The target was an XRE family transcriptional regulator, or possibly one domain of it: MSIKAKTKGFIKIKGINLTSYATLKGTSKSNLHQKIIKDKIYLKDLVELCSEYNCRVSIIDNRTDKELVSYNEYDINPAMDPADKEQQ

The starting antibody Fv, numbered sequentially along each chain, was: VH: EVQLVESGAEVKKPGASVKVSCKASGYTFTKYVMHWVRQAPGQRLEWMGWINPKSGETKYSQKFQDRVTITRDTSASTAYMELSSLRSEDTAIYYCARYLYRRSRRRRRPSGDSLDYWGQGTLVTVSS VL: QSALTQPASVSGSPGQSITISCTGTSSDVVRYNYVSWFQQHPGKAPKLMLYDASKRASGVSSRFSGSKSGNTASLTISGLQAEDEADYYCSSRHLNLQRVFGGGTKLTVL

Predicted complex (target, then binder):
Amino acid sequence: MSIKAKTKGFIKIKGINLTSYATLKGTSKSNLHQKIIKDKIYLKDLVELCSEYNCRVSIIDNRTDKELVSYNEYDINPAMDPADKEQQ
Amino acid sequence: EVQLVESGAEVKKPGASVKVSCKASGYTFTKYVMHWVRQAPGQRLEWMGWINPKSGETKYSQKFQDRVTITRDTSASTAYMELSSLRSEDTAIYYCARYLYRRSRRRRRPSGDSLDYWGQGTLVTVSS
Amino acid sequence: QSALTQPASVSGSPGQSITISCTGTSSDVVRYNYVSWFQQHPGKAPKLMLYDASKRASGVSSRFSGSKSGNTASLTISGLQAEDEADYYCSSRHLNLQRVFGGGTKLTVL
């Protein structure tokens, strides 16, 4: 199963309206669809998509099943959080 | 006590620009994102954009991105919104509003956010 | 386009309870997003009443309560009083702190 197939599957499971999401991103539905089918969905893109639909991207240890780290929209753009000292 | 005080009402002609100021007091200006929201007579509230006053980063509504510029002066604890190429439909009250984020930044799931304090509003009238 | 639909007006008598709805125009808008409610009296700035659908802002009466089910958020005002007569707006927060507002609901107290 490919990355594009899993991304499309997630979109279908959540019932995501791609036109609405593309508008939030400042792009077209067509452009967004092209990124998916050409395997140009990177970690940043997935974290952004998940954040809008109340999901997070996690790295989970296969031996322990523990979540080691997760990503959210502030990890993509720390400048949105003025209290984040690393943006100075 | 948190206060946001905006500049006075303005009357402009079509094609002009307007710059509204929002002076913050009673809190650390650089720790909170500032939003700009407008309201035309009898219309809904309409989000225009925000600024992180610490970094200067901005995000604009797609509707306004070609005409709006949001800035700040951290030494004056003041945010600014400038709208260019004014039209009659830009006649509205322009508000600044402080963004309160209740949950932690990094690696934490966001929870709880709102526009908790608002300026008194600046009426901008664009007349032919 | 607005992604949030509110009734244009609601009314009630003093002491009654009223409910204002806020529904996403697509099935995912309210369901997955944080919702806030604002009260606006004529000539005044909006005032935050509720955030996260149901949490009251500081100093807001317990007569104001909120809920969310599916793609609809609701504001309920119990023990209706004359000073509750105002416009009420819902809003949702989206990616990169973008905001969408409902069309507003005019509450009339008899």
């Amino acid at each position: 199963m490919s990355i594009k197939a899993k991304t499309k599957g997630f979109i279908k499971i959540k019932g995501i309206n791609l036109t609405s999401y593309a508008t939030l991103k400042g792009t077209s539905k067509s452009n967004l669809h092209q990124k998916i089918i050409k395997d140009k969905i990177y970690l940043k893109d997935l974290v952004e998509l998940c954040s809008e639909y109340n999901c997070r991207v996690s790295i989970i240890d296969n031996r322990t099943d523990k979540e080691l780290v997760s990503y959210n929209e502030y990890d993509i753009n720390p400048a949105m959080d003025p209290a984040d000292k690393e943006q100075q | 006590e948190v206060q946001l005080v905006e500049s006075g009402a303005e009357v402009k002609k079509p094609g002009a620009s307007v710059k509204v100021s929002c002076k913050a007091s009673g809190y650390t200006f650089t720790k909170y994102v500032m939003h700009w929201v407008r309201q035309a007579p009898g219309q809904r509230l309409e989000w225009m954009g925000w600024i992180n006053p610490k970094s200067g980063e901005t995000k604009y509504s797609q509707k306004f991105q070609d005409r709006v510029t949001i800035t700040r002066d951290t030494s004056a604890s003041t945010a600014y919104m400038e709208l260019s190429s004014l039209r009659s439909e830009d006649t509205a009250i322009y508000y600044c509003a402080r963004y309160l984020y209740r949950r932690s930044r990094r690696r934490r799931r966001p929870s709880g956010d709102s526009l908790d304090y608002w300026g008194q509003g600046t009426l901008v009238t664009v007349s032919s | 386009q607005s992604a949030l639909t509110q009734p244009a007006s609601v009314s009630g008598s003093p002491g009654q309870s009223i409910t204002i709805s806020c529904t996403g125009t697509s099935s995912d808008v309210v369901r997955y997003n944080y919702v806030s409610w604002f009260q606006q009296h004529p000539g005044k700035a909006p005032k935050l009443m509720l955030y996260d659908a149901s949490k009251r802002a500081s100093g807001v009466s317990s007569r104001f309560s909120g809920s969310k089910s599916g793609n609809t958020a609701s504001l309920t005002i119990s023990g209706l009083q004359a000073e509750d007569e105002a416009d009420y707006y819902c809003s949702s927060r989206h990616l990169n702190l973008q905001r969408v507002f409902g069309g507003g609901t005019k509450l009339t107290v008899l």

All structures and binding outcomes below were computed, and none was measured.

The first mutant combined heavy R109N in CDR-H3 with light H94S in CDR-L3. Heavy R109 had hydrogen-bonded to target N54, while light H94 had rested against target L24 and hydrogen-bonded to E52. Predicted affinity was far lower, and the starting design remained the current lead. No reliable pose emerged. The shorter side chains may have fallen short of their partners, though their effects could not be separated.

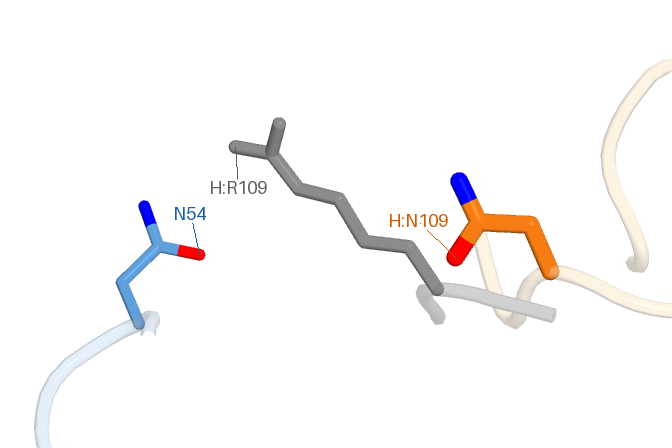
Heavy R109N is overlaid on the starting pose with target N54, the old side chain in gray, the new one in orange and target residues in blue. The close-ups each come from a single predicted structure, whose polar contacts are dashed; a bond that most other predictions lack is treated as absent in the text.

Light R31N replaced a CDR-L1 arginine that had no consistent contact with the target. The predicted effect was negative, and the mutation was dropped. The complex could not be placed with confidence, and no lost contact explained why. Removing a positive charge near target E52 may have contributed.

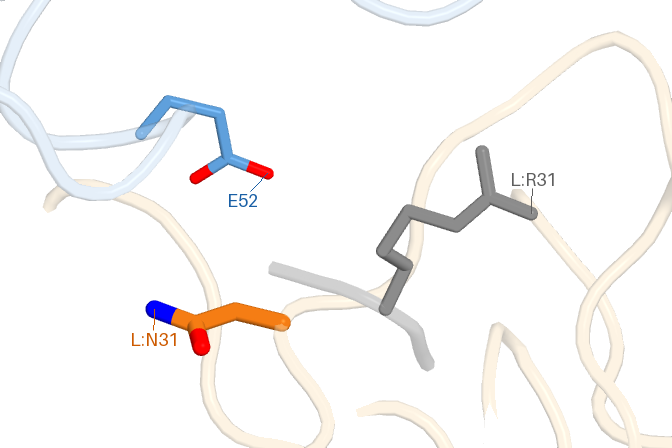
Light R31N is overlaid on the starting pose with target E52.

The next mutant combined light R31N, A53G, H94R and N96F. Light R31 and A53, the latter in CDR-L2, had made no lasting contacts, whereas light H94 had engaged target L24 and E52, and light N96 had lain against target M80. Predicted affinity was higher, and all four mutations entered the current lead. In a shifted pose, light R94 kept the contact with L24 and formed a salt bridge with E52, while light F96 packed on target K25 and E48. Light N31 grazed target S51 and N54, and light G53 stayed clear. Elsewhere, heavy R103 paired with target D75, and light Y32 lost its packing on target K14 and Y53. The charge pairing at E52 and the aromatic ring against long target side chains were plausible sources of the gain, but neither was isolated.

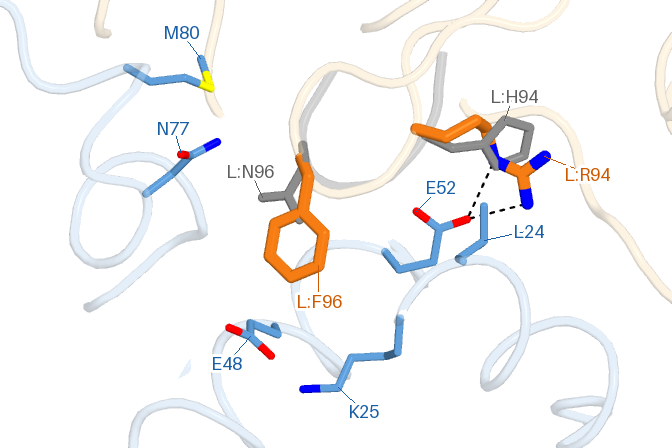
Light N96F and H94R are shown with target L24, K25, E48, E52, N77 and M80.

Heavy Y101T exchanged a CDR-H3 tyrosine that had packed on target Y74 and P82 for a small polar residue. It was predicted to stabilize the complex and was carried forward. The threonine only brushed Y74 and D81, but heavy V33 and N52 now packed on P82, and light Y34 hydrogen-bonded to the backbone of target S51. Removing the ring probably let neighboring residues settle against the target.

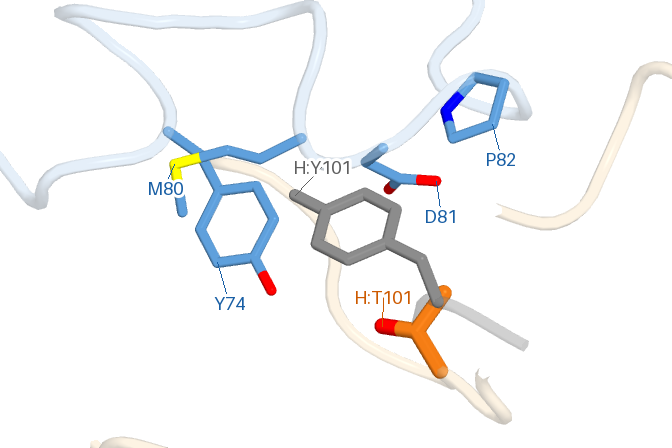
Heavy Y101T is shown with target Y74, M80, D81 and P82.

Heavy Y32F, N52S and R107K were then combined with light L95F. Heavy Y32 and R107 had been in slight contact with target P82 and N72, respectively, and heavy N52 had hydrogen-bonded to the target A79 backbone and packed on P82. Light L95 had nestled among target Y21, K25 and E48, with its backbone bonded to E52. The predicted effect was strongly negative, so the lead was retained. No dependable pose was found. Crowding at light 95 or a shorter reach at heavy 52 could have been responsible.

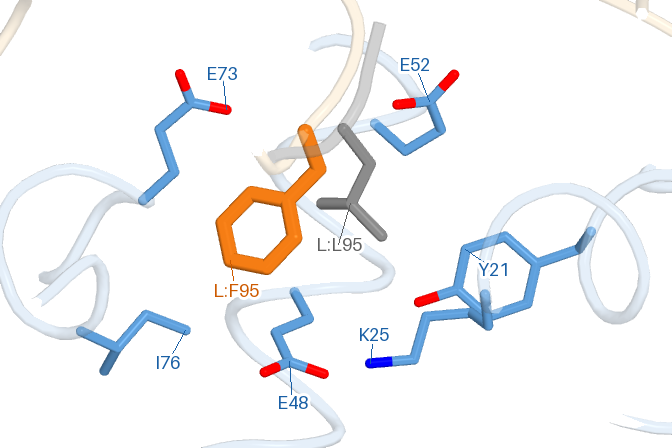
Light L95F is shown with target Y21, K25, E48, E52, E73 and I76.

Heavy R103F altered a CDR-H3 arginine that lay against target Y74. This mutant had much lower predicted affinity and was discarded. The phenylalanine packed on target M80 instead, and the pose moved, separating heavy K31 from target A83 and heavy V33 and N52 from P82. The ring may have sought a greasier neighbor at the expense of the surrounding fit.

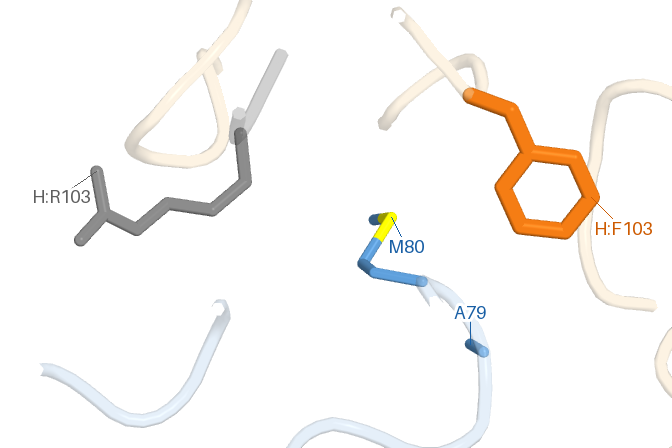
Heavy R103F is shown with target A79 and M80, the earlier binder overlaid on the mutant's pose.

Another mutant carried heavy T30A and Y99F with light R94H and L95N. Heavy T30 had skimmed target P82, and heavy Y99 target Y74. Light R94 had supplied the salt bridge to target E52, and light L95 had occupied the site beside target Y21. The set was predicted to destabilize the complex severely and was not kept. The binding mode became uncertain, perhaps because CDR-L3 gave up both a positive charge and a hydrophobic anchor.

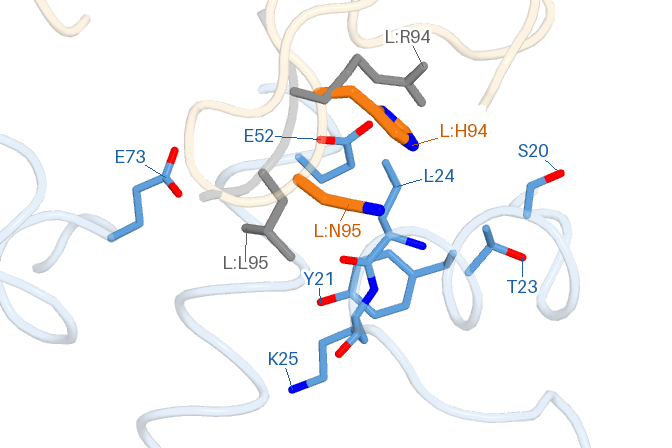
Light L95N and R94H are overlaid on the lead's pose with target S20, Y21, T23, L24, K25, E52 and E73.

Heavy T30I in CDR-H1 was paired with heavy N52F in CDR-H2. The threonine had been marginally in touch with target P82, and the asparagine had packed on P82 while bonding to the A79 backbone. Predicted affinity was lower, leaving the lead unchanged. Heavy I30 made no persistent contact, and heavy F52 rested on A79 with neither the hydrogen bond nor the P82 contact. Heavy V33 also moved from P82 to A79. A ring was probably a poor substitute for an amide facing exposed backbone, although N52F was not tested alone.

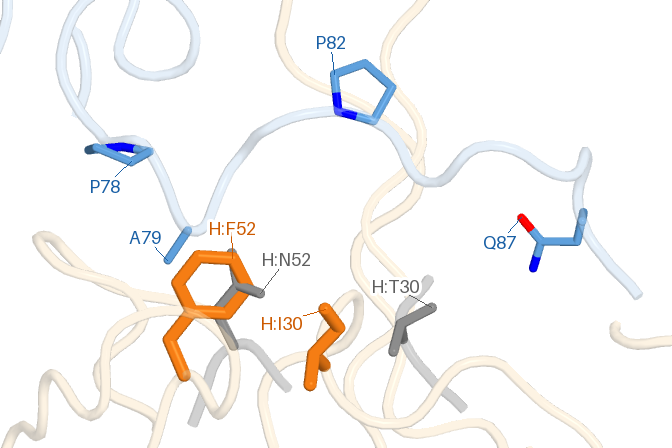
Heavy N52F and T30I are shown with target P78, A79, P82 and Q87.

Heavy S55T and light Y34I changed a CDR-H2 serine with no regular target contact and a CDR-L1 tyrosine bonded to the target S51 backbone. Together they had a negative predicted effect, and neither was adopted. Heavy T55 grazed target A79, light I34 lost touch with the target, and the altered pose cost contacts with target P82 and A83. Loss of the tyrosine's hydrogen bond or its bulk may have unsettled the interface.

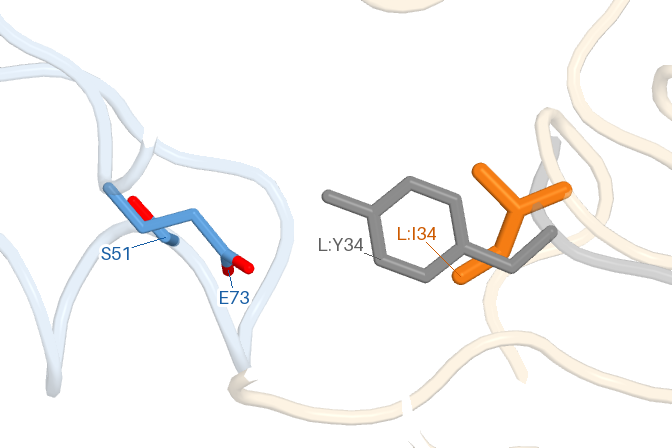
Light Y34I is shown with target S51 and E73.

Heavy P110D was tested with light N31L, L95K and L97D. Heavy P110 had no stable contact in the current lead, light N31 lay against target N54, light L95 sat among target Y21, K25 and E48, and light L97 packed on target M80. Predicted affinity was far lower, and the mutant was set aside. Its pose was unresolved. Placing charges at two hydrophobic CDR-L3 contacts was a likely cause, though losing the proline could also have loosened CDR-H3.

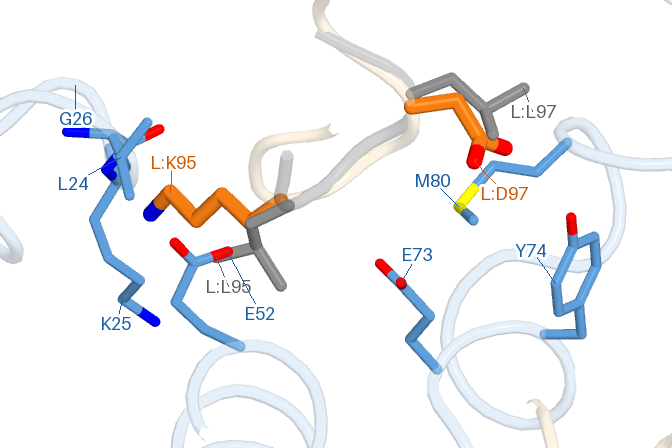
Light L95K and L97D are overlaid on the lead's pose with target L24, K25, G26, E52, E73, Y74 and M80.

Light N31D swapped the amide resting on target N54 for a carboxylate of similar size. The mutation was predicted to destabilize the complex, and the asparagine stayed. The aspartate still packed on N54, so contacts alone did not account for the result. Repulsion from nearby target E52 was possible, consistent with the earlier predicted cost of removing arginine here.

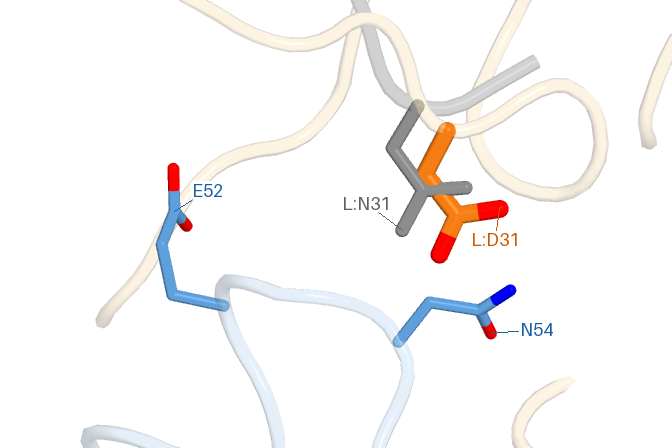
Light N31D is shown with target E52 and N54.

Heavy R108E was combined with light L95D. Heavy R108 had formed a salt bridge with target E67 while lying close to the like-charged R56, and light L95 had packed on target Y21, K25 and E48. The predicted effect was strongly negative, and both mutations were rejected. No credible pose was obtained. Either new carboxylate could have met repulsion, from target E67 at heavy 108 or from target E48 and E52 at light 95.

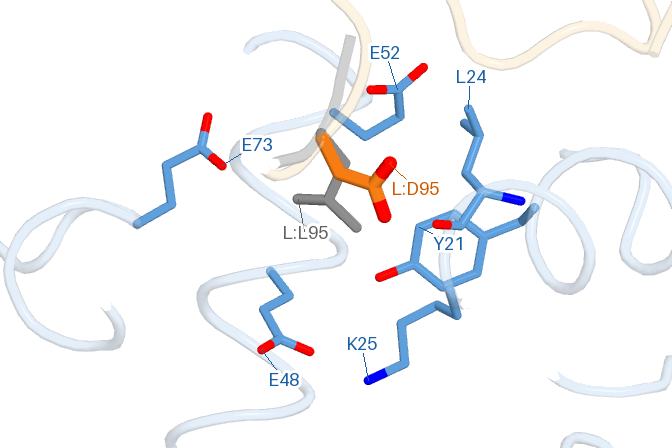
Light L95D is overlaid on the lead's pose with target Y21, L24, K25, E48, E52 and E73.

A further mutant joined heavy N52S, R103L and R108K to light L95I. The original residues had engaged, in that order, target A79 and P82, Y74, R56 and E67, and the site around Y21. Predicted affinity was much lower, and the current lead stood. In the displaced pose, heavy S52 lacked the hydrogen bond to A79, while heavy K108 preserved the E67 salt bridge. Heavy L103 moved to target M80, as phenylalanine had. Light I95 kept its backbone bond to target E52 but packed on L24, E52 and E73 instead of Y21, K25 and E48. Leucine's shape therefore seemed to matter along with its hydrophobicity, although the mutation at heavy 103 might have explained the decline by itself.

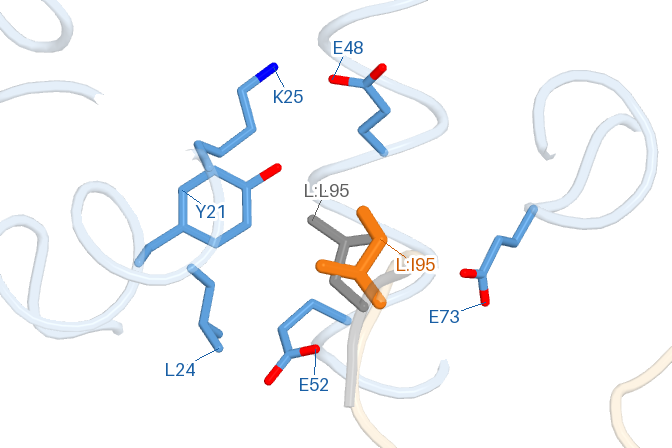
Light L95I is shown with target Y21, L24, K25, E48, E52 and E73.

Heavy D113E in CDR-H3 and light R99Q in CDR-L3 changed residues that had no sustained target contact. The predicted effect was positive, and this mutant became the current lead. Heavy E113 packed on target Y74 and hydrogen-bonded to it, light Q99 remained out of contact, and light Y34 lost its bond to target S51. The extra methylene probably brought the carboxylate within reach of Y74, but an indirect contribution from light R99Q could not be excluded.

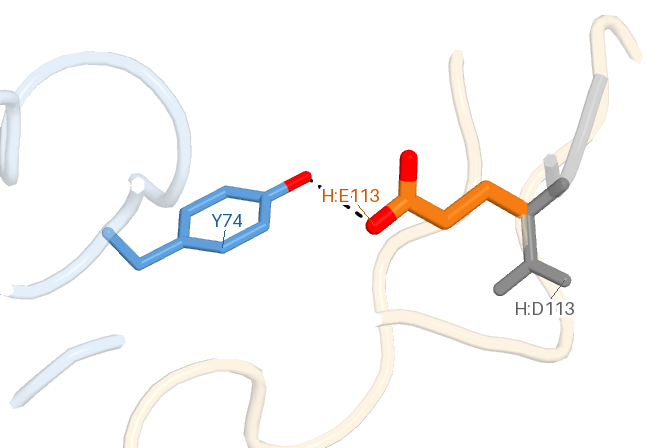
Heavy D113E is shown with target Y74.

Light L97Y enlarged the CDR-L3 residue that packed on target M80. It was predicted to destabilize the complex substantially, and leucine was retained. The tyrosine kept the M80 contact and both packed on and hydrogen-bonded to target Y74. However, the pose shifted, pulling heavy W50 and E57 off target A79 and heavy T101 off D81. The larger ring appeared to gain local contacts by displacing the heavy chain.

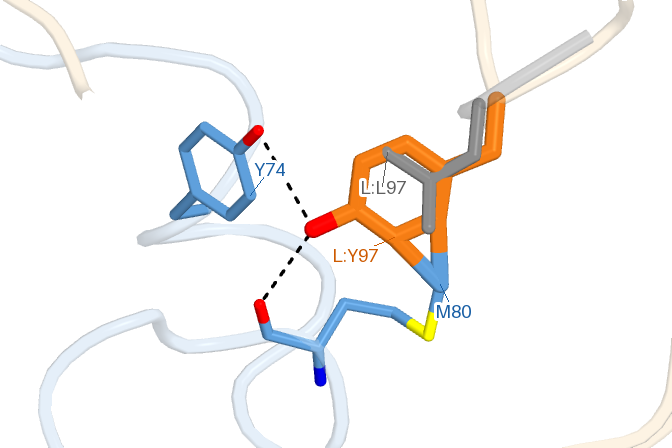
Light L97Y is shown with target Y74 and M80.

Heavy K59D, T101V and R108K were introduced with light R93M. Heavy K59 had brushed target L24, heavy T101 had packed on target Y74 and D81, and heavy R108 had paired with target E67. Light R93 had formed a salt bridge with target E73 and a hydrogen bond to Y74. Predicted affinity was far lower, and the lead was kept. The mutant had no well-defined pose. Methionine could reproduce neither polar interaction of light R93, making that mutation a plausible but unproven cause.

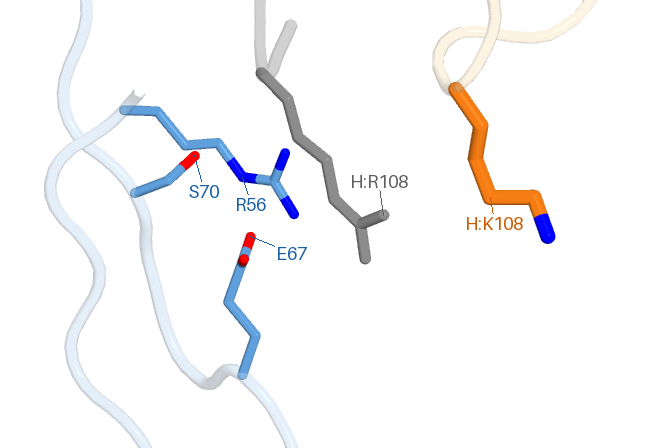
Heavy R108K is overlaid on the lead's pose with target R56, E67 and S70.

The best design overall carried heavy Y101T and D113E with light R31N, A53G, H94R, N96F and R99Q. Its interface was modelled with confidence, and its predicted affinity was far higher than that of the starting antibody: VH: EVQLVESGAEVKKPGASVKVSCKASGYTFTKYVMHWVRQAPGQRLEWMGWINPKSGETKYSQKFQDRVTITRDTSASTAYMELSSLRSEDTAIYYCARYLTRRSRRRRRPSGESLDYWGQGTLVTVSS VL: QSALTQPASVSGSPGQSITISCTGTSSDVVNYNYVSWFQQHPGKAPKLMLYDGSKRASGVSSRFSGSKSGNTASLTISGLQAEDEADYYCSSRRLFLQQVFGGGTKLTVL

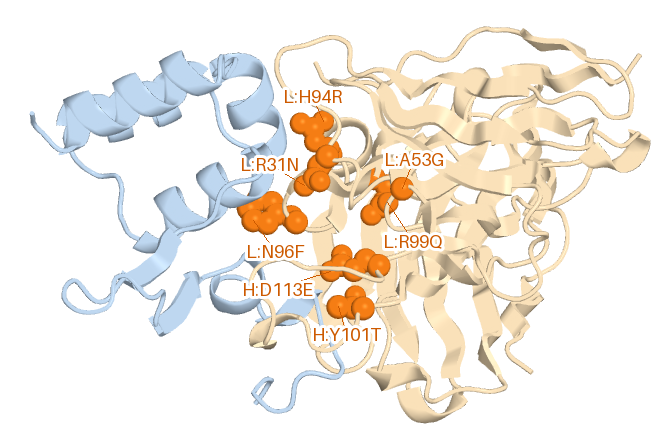
The final complex is shown with the target in pale blue, the binder in pale orange and the side chains that differ from the start as orange spheres.

Overall, the predictions favored a CDR-L3 that combined positive charge with well-fitted nonpolar side chains. Light R93 and R94 paired with target E73 and E52, light L95 and F96 covered the helical surface around target K25 and E48, and light L97 rested on target M80. In CDR-H3, they favored a small residue at heavy 101, a glutamate at heavy 113 reaching target Y74, and arginine at heavy 103. Heavy R105 and R108 met target D84 and E67, while heavy V33, W50 and N52 held the target stretch from A79 to P82, with the asparagine bonding to its backbone.

The clearest changes to avoid, each predicted to be unfavorable on its own, were phenylalanine at heavy 103, tyrosine at light 97 and aspartate at light 31. Every replacement of light L95 or heavy N52 also accompanied lower predicted affinity, though always alongside other mutations. New contacts were not favored when they came at the cost of the heavy chain's fit from target A79 to A83.